Biochemist: The target is peptidase S51, dipeptidase E, from Candidatus Levybacteria, possibly just one domain of it. The binder is an 87-residue minibinder.

Target sequence: MVTAENISLATAGILYYERYGKFKNKKGLGLVDFELRPHLNSKWFPKVRLPYLKKLAEKIPYSFYAIDDNTAIQVVNNKASVVSEGEWKKFN

Starting binder sequence: GKVSEVKVSKEDVKRLLKDREPLIKDFKSKNGTGRIIAVKIDDRTIVFLAESNGKKIVIRPLPPKKLKDKNVDEVLEAIRKVRKLLN

This is the structural model for those sequences.
């Protein structure tokens, strides 16, 4: 069963670590090889800012994109590109 | 056939907003298969992922807001927009 907490290609891996302090290593859908941390610079999530994310990236072994709410990621021919009118940053 | 819009019902979205299980819908076209995934992470976070035949993937979060059953049509529209980005 695929749940929010066991999808490795989305925020679930990062959010699982943020909540429980450990990695969830279950395969998700396998569609991409990176994770996502959404809500960069959001008023609803004040901690999701670059200083925090830099520290998070030191503890998380996998690649992730931190994206704000005006950012999407496209993957074409296994190559990710960012379509953005806002802010984003790739870690690791 | 032709690439069709994914048929996501209001009931599908109501389950997504009420439960923590992801919405997953497969579709077929003449050019292959695709999948739309919507995941509710918390009270304010839905992330959409759409994939078409391994060629293009689009990942987009819904802007954060307190998600309630009144937002069903808004989520449906977001799913349609993500599907369109695959074209």
């Amino acid at each position: 069963m695929v749940t929010a907490e066991n999808i490795s290609l989305a925020t679930a891996g990062i959010l699982y670590y943020e909540r429980y302090g450990k990695f969830k290593n279950k395969k998700g859908l396998g569609l991409v090889d990176f994770e996502l941390r959404p809500h960069l610079n959001s008023k609803w999530f004040p901690k999701v800012r670059l200083p925090y994310l830099k520290k998070l990236a030191e503890k998380i072994p996998y690649s992730f994109y931190a994206i704000d709410d005006n950012t999407a990621i496209q993957v074409v021919n296994n190559k990710a590109s960012v379509v953005s009118e806002g802010e984003w940053k790739k870690f690791n | 056939g032709k690439v069709s819009e994914v048929k996501v019902s209001k009931e599908d979205v109501k389950r997504l907003l009420k439960d923590r299980e992801p919405l997953i819908k497969d579709f077929k076209s003449k050019n292959g298969t695709g999948r739309i995934i919507a995941v509710k992470i918390d009270d304010r976070t839905i992330v959409f992922l759409a994939e078409s035949n391994g060629k293009k993937i689009v990942i987009r979060p819904l802007p954060p807001k307190k998600l309630k059953d009144k937002n069903v049509d808004e989520v449906l529209e977001a799913i349609r927009k993500v599907r369109k980005l695959l074209n």

What is the site like?

Structural biologist: It spans target strands that include Leu36, Ile67 and the stretch from Thr71 to Val76, along with nearby helices and loops. Structures and outcomes here are all computed, not measured, with each effect reflecting how a model rates the predicted interface. The starting binder has no reliable pose. We compare each design with the parent sequence, meaning the best so far.

Biochemist: What do G32K and P63M do together?

Structural biologist: Their predicted effect is positive, and this becomes the parent sequence. A pose emerges in which Met63, on the binder's fourth strand, lies against the target's His39, Trp44 and Phe45. Flexible, nonpolar methionine suits such rings. Lys32, on the second strand, makes no lasting contact, but neither mutation is tested alone, so the credit stays shared.

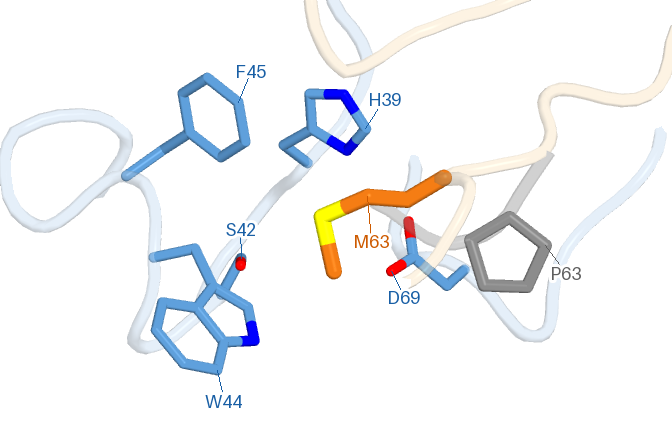
P63M near the target's His39, Trp44 and Phe45, with the old side chain gray, the new one orange and target residues blue. Each close-up shows one of several predicted models, with close polar atoms joined by dashes; a bond that most other predictions lack is treated as absent in the text.

Biochemist: And L49E with I57T?

Structural biologist: The predicted effect is strongly negative. In the parent sequence, Leu49 on the third strand meets the target's Leu9. Ile57 on the fourth rests on the target's Leu31 and forms a backbone hydrogen bond with its Val75. The pose becomes uncertain, plausibly because both nonpolar contacts are handed to polar side chains.

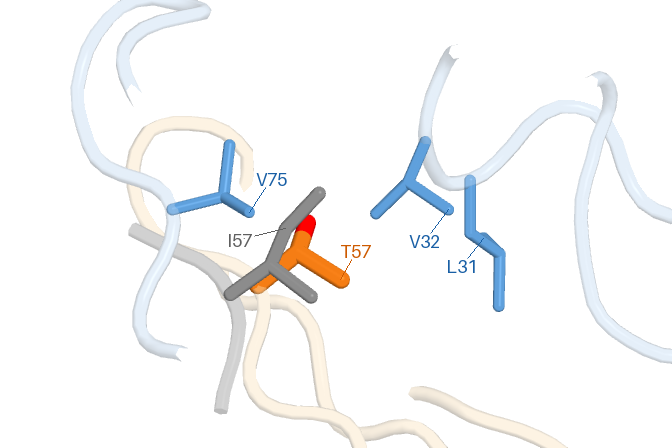
I57T beside the target's Leu31, Val32 and Val75.

Biochemist: How about P22V and I59P?

Structural biologist: That pair has a negative predicted effect, with no dependable pose. Pro22, in a binder loop, has no stable contact beforehand, whereas Ile59 touches the target's Phe34 and pairs backbone to backbone with its Ile73. Proline lacks an amide hydrogen and fits strands poorly, so I suspect I59P, though it isn't isolated.

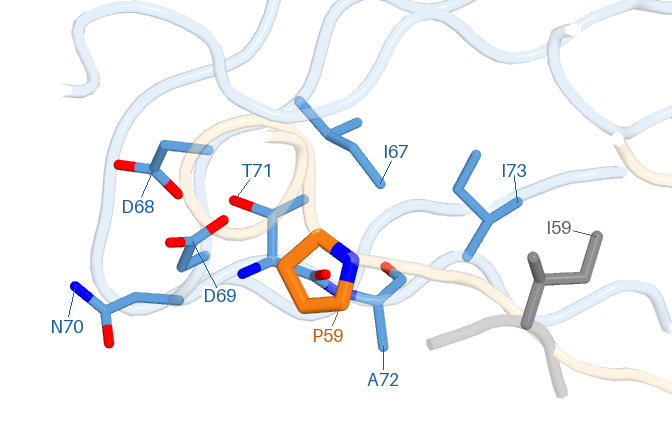
I59P laid onto the earlier design's pose, near the target's Thr71, Ala72 and Ile73.

Biochemist: What happens with R44K and L49H?

Structural biologist: The prediction is a large negative effect. The parent sequence sets loop residue Arg44 against the target's Phe45 and Leu49 against its Leu9, but this design finds no clear placement. Lysine lacks arginine's flat group for lying on a ring, and histidine is more polar than leucine. Either could matter.

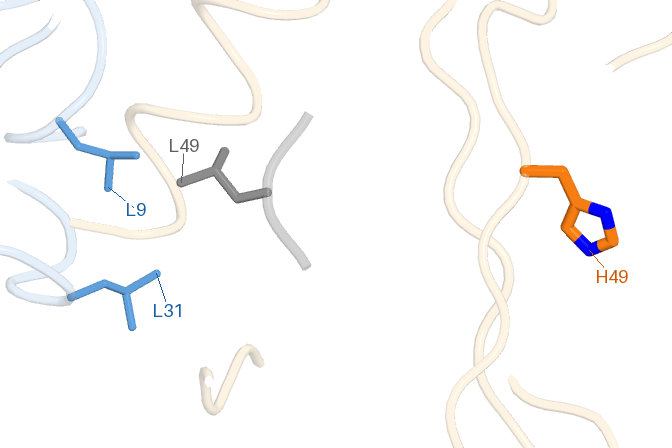
L49H overlaid on the earlier design's pose, with the target's Leu9 and Leu31.

Biochemist: What about P61W alone?

Structural biologist: It is negative in the predictions. Pro61, on the fourth strand, nestles against the target's Pro38 and Ile67. With tryptophan the model cannot settle on a pose, perhaps because the ring system is too bulky for that space.

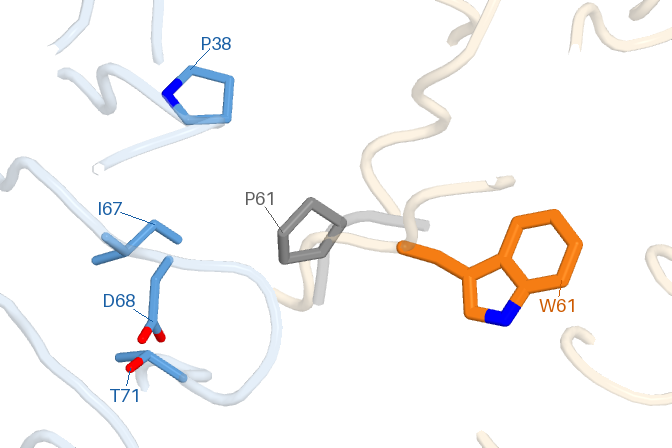
P61W near the target's Pro38, Ile67 and Thr71.

Biochemist: And K55N?

Structural biologist: The predicted effect is neutral, so the parent sequence stays. Lys55, on the same strand, only grazes the target's Val75, Val76 and Asn77. Asn55 makes a backbone hydrogen bond with that Asn77, and the binder's Met63 gains contact with the target's Asp69. The additions bring no clear benefit.

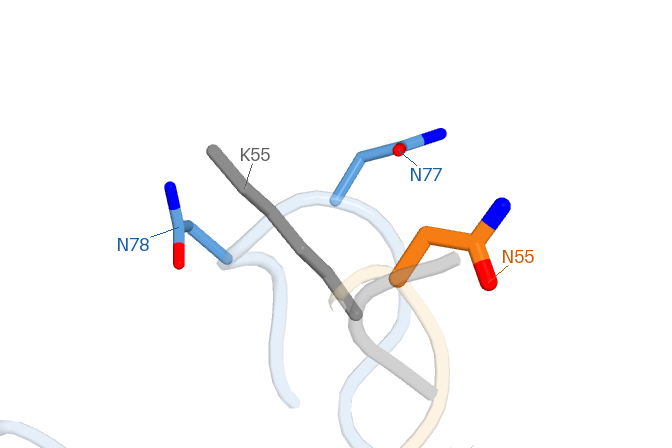
K55N beside the target's Asn77 and Asn78.

Biochemist: Suppose we combine R20P, P22S, I41T and P61S.

Structural biologist: Together they give a negative predicted effect and an unresolved pose. Beforehand, the binder's Arg20 brushes the target's Ala4, and Pro22 has no regular partner. Ile41, on the second strand, meets the target's Thr11, while Pro61 meets its Pro38 and Ile67. Making those two binder positions polar may weaken packing, but the mutations can't be separated.

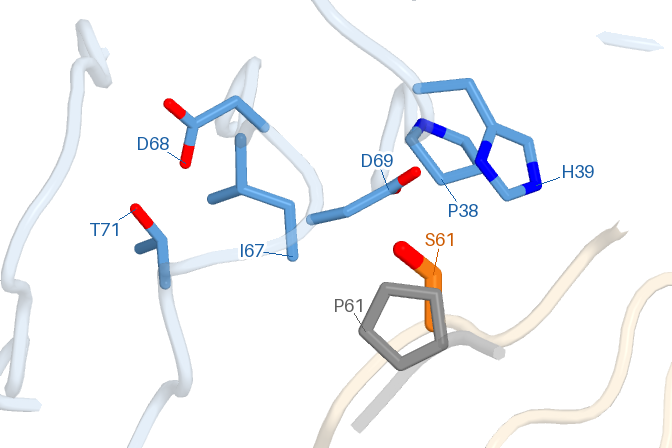
P61S among the target's Pro38, Ile67 and Asp69.

Biochemist: What of I37K, I41P, I57T and R60E?

Structural biologist: This design's predicted effect is negative. The three binder isoleucines originally touch the target's Leu29, Thr11 and Leu31 respectively, and Arg60 skims its Asp69 and Ala72. No trustworthy pose remains. Lost nonpolar surface, proline within a strand and an acid near the target's aspartate are all possible causes.

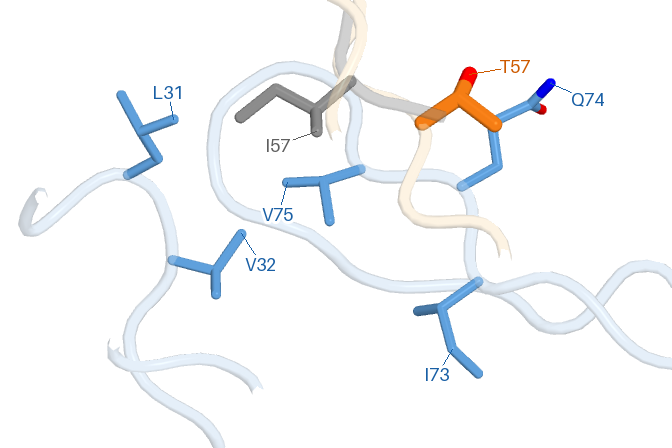
I57T with the target's Leu31, Ile73 and Val75.

Biochemist: How does I59K fare?

Structural biologist: Its predicted effect is negative, and the pose is no longer reliable. Unlike proline, lysine could keep the backbone pairing with the target's Ile73. That points to the side chain: a charge probably cannot replace isoleucine against the target's Phe34.

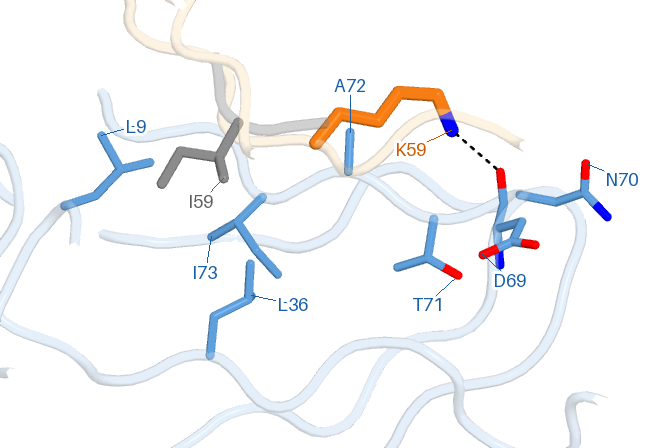
I59K near the target's Leu9, Leu36 and Ile73.

Biochemist: And L49E by itself?

Structural biologist: The effect is predicted to be negative. Replacing the leucine that meets the target's Leu9 is enough to unsettle the pose, probably because a carboxylate is costly to bury. The drop is smaller than with I57T alongside, suggesting that threonine adds a cost in that pair.

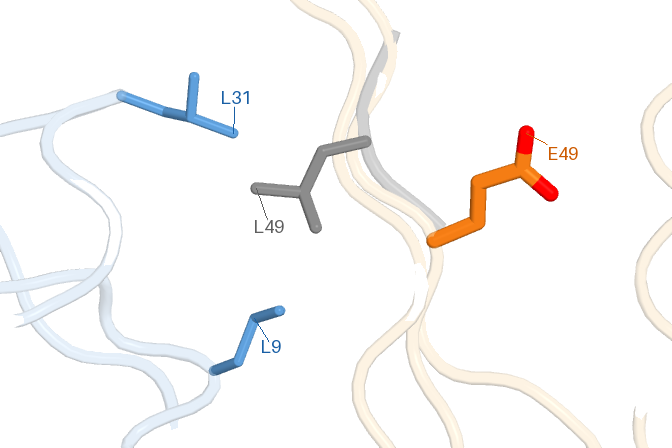
L49E beside the target's Leu9 and Leu31.

Biochemist: What does P61A do?

Structural biologist: It has a large positive predicted effect and is carried into the parent sequence. Where proline presses on the target's Pro38 and Ile67, alanine lightly touches those and its Leu36 and Asp69. My inference is that a small nonpolar residue with a free backbone amide lets the strand settle. Tryptophan would be too big, and serine, seen only with other mutations, may be too polar.

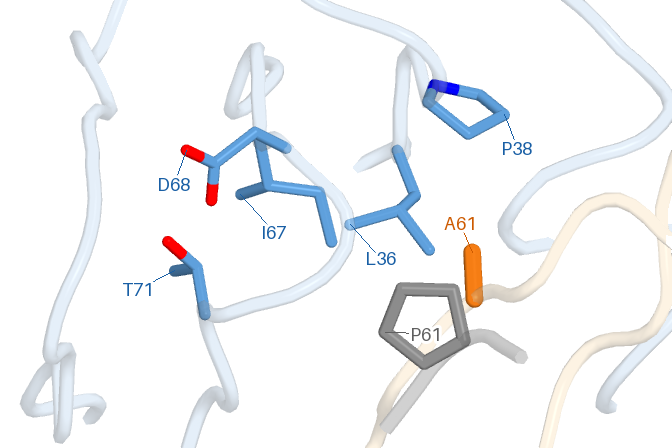
P61A near the target's Leu36, Pro38 and Ile67.

Biochemist: What about V6I, E21T, D43E and P64I?

Structural biologist: The predicted effect is positive, and all four join the parent sequence. They lie in binder loops, with no persistent target contact before or after. The binder's Pro22 does newly reach the target's Thr3, but the contacts don't show which mutation helps or why.

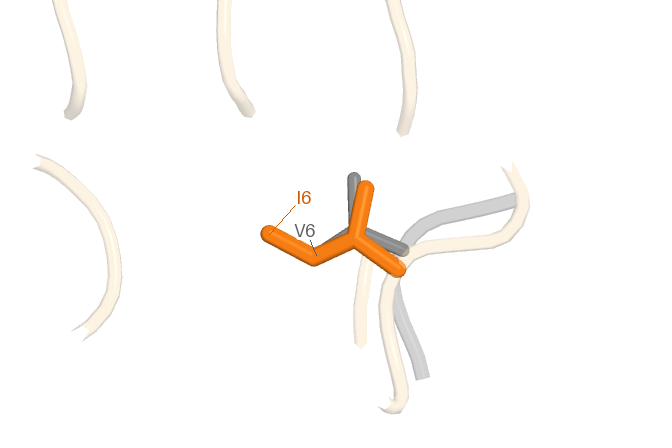
V6I, with no target residue close enough to be drawn.

Biochemist: And T33K?

Structural biologist: The prediction is essentially unchanged, so it isn't kept. Neither threonine nor lysine at this second-strand position holds a contact with the target.

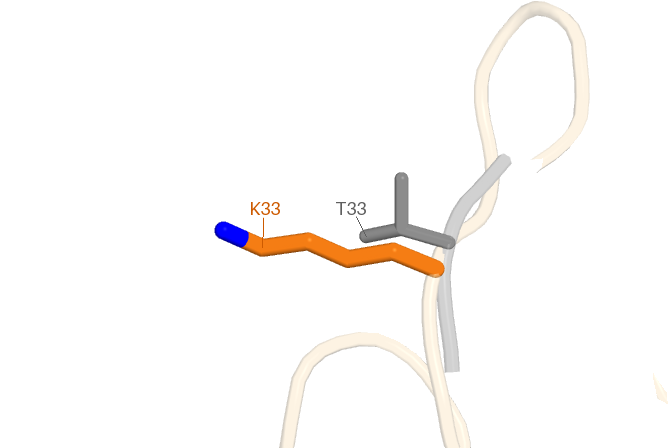
T33K, with no target residue near enough to show.

Biochemist: How does V58E come out?

Structural biologist: It comes out with a negative predicted effect. Val58, on the fourth strand, just brushes the target's Ala72, Ile73 and Gln74. Glutamate sits against that Ala72 and Gln74 and hydrogen-bonds to the glutamine. However, the binder's Lys56 loses its bond to the target's Gln74, Arg60 its bond to the target's Asp69 backbone, and Pro22 its contact with the target's Thr3. The new bond seems to cost more than it gives.

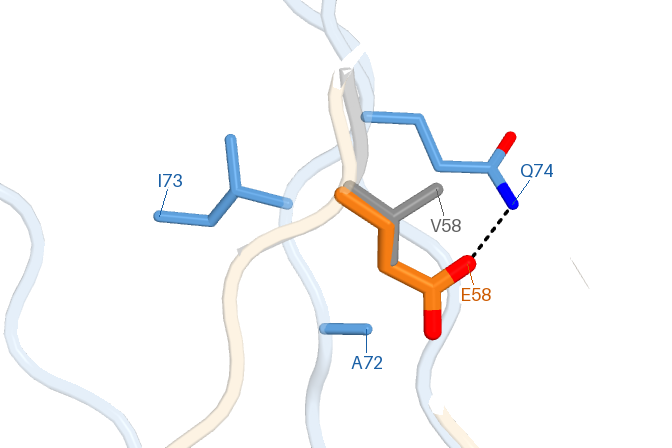
V58E alongside the target's Ala72, Ile73 and Gln74.

Biochemist: What about L62K?

Structural biologist: Its predicted effect is neutral, and it is left out. Both leucine and lysine at this fourth-strand position lie against the target's Asp69. The opposite charges might look promising, but no salt bridge appears.

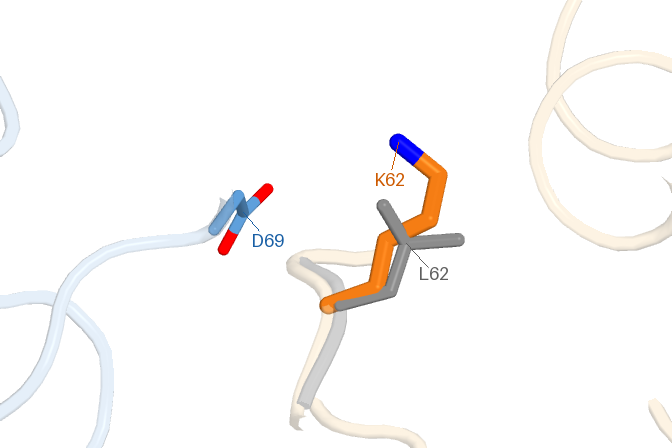
L62K next to the target's Asp69.

Biochemist: And I57Y with L85W?

Structural biologist: The predicted effect is negligible, so neither is kept. Tyr57 retains the contact with the target's Leu31 and the backbone bond to its Val75, while adding packing on its Val2 and Val75. In the binder's second helix, Leu85 only skims the target's Ala72, Gln74 and Val83. Tryptophan rests on that alanine and valine, with a backbone hydrogen bond to the glutamine.

The binder's Arg35 also gains contacts with the target's Met1 and Val2, and Ile37 with its Thr3. But the binder's Pro22 contact and Lys56 hydrogen bond disappear, so gains and losses may cancel.

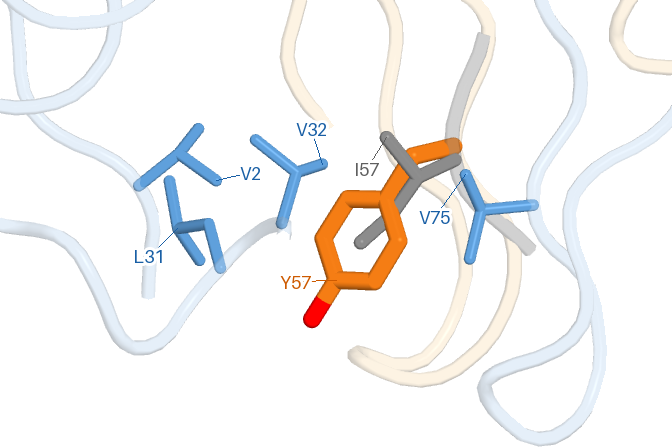
I57Y near the target's Val2, Leu31 and Val75.

Biochemist: What happens with L49V, K55M, R60K and L85F?

Structural biologist: Again the predicted effect is neutral, and the parent sequence stands. Leu49 by now sits on the target's Leu31, which valine reaches only lightly. Met55, like lysine, grazes the target's Val75 to Asn77. Lys60 preserves arginine's bond to the target's Asp69 backbone and contact with its Ala72. Phe85 engages the target much as tryptophan does, and the same Pro22 and Lys56 interactions are lost.

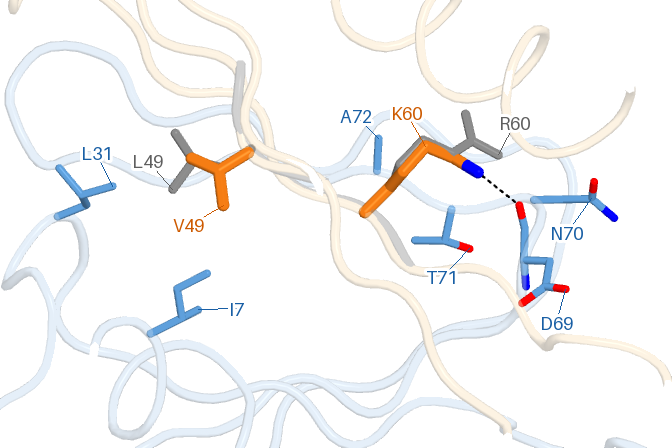
R60K and L49V, with the target's Leu31, Asp69 and Ala72.

Biochemist: Which design is best overall?

Structural biologist: The one carrying V6I, E21T, G32K, D43E, P61A, P63M and P64I. Its predicted effect relative to the start is strongly positive, and its modelled interface is confident.

Final sequence: GKVSEIKVSKEDVKRLLKDRTPLIKDFKSKNKTGRIIAVKIDERTIVFLAESNGKKIVIRALMIKKLKDKNVDEVLEAIRKVRKLLN

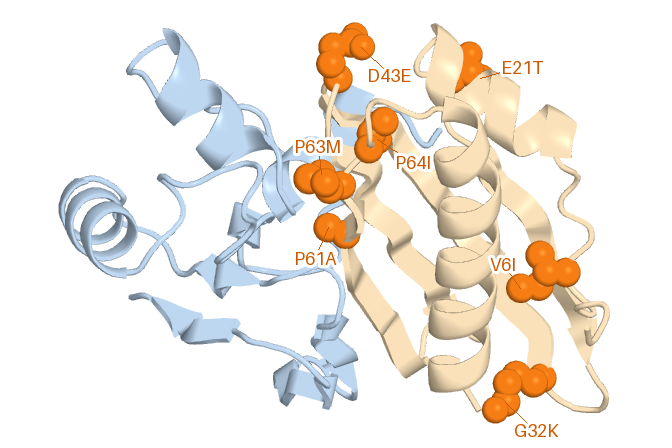
The whole final complex, with the target pale blue, the binder pale orange and side chains that differ from the start as orange spheres.

Biochemist: So what does this target want from a binder?

Structural biologist: The predictions favor a strand pairing with the target's Ile73 and Val75 through the backbones of binder positions 59 and 57. Along it they favor isoleucine at 59 against the target's Val32, Phe34 and Leu36, a sizeable hydrophobic residue at 57, and small alanine at 61. Met63 covers the target's His39, Trp44 and Phe45, while Lys56 and Arg60 hydrogen-bond to its Gln74 and Asp69 backbone.

Around that strand, a nonpolar residue at binder position 49 meets the target's Leu31. The binder's Ile24, Ile37, Val39, Ile41 and Val47 cover the target's N-terminal region, and its Arg44 and Thr45 meet the target's Phe45 and His39.

The predictions argue against glutamate at binder positions 49 or 58, lysine at 59, and tryptophan or proline at 61. Less certainly, they disfavor proline at 59 and threonine at 57. Added contacts alone bring no predicted gain when existing ones are given up.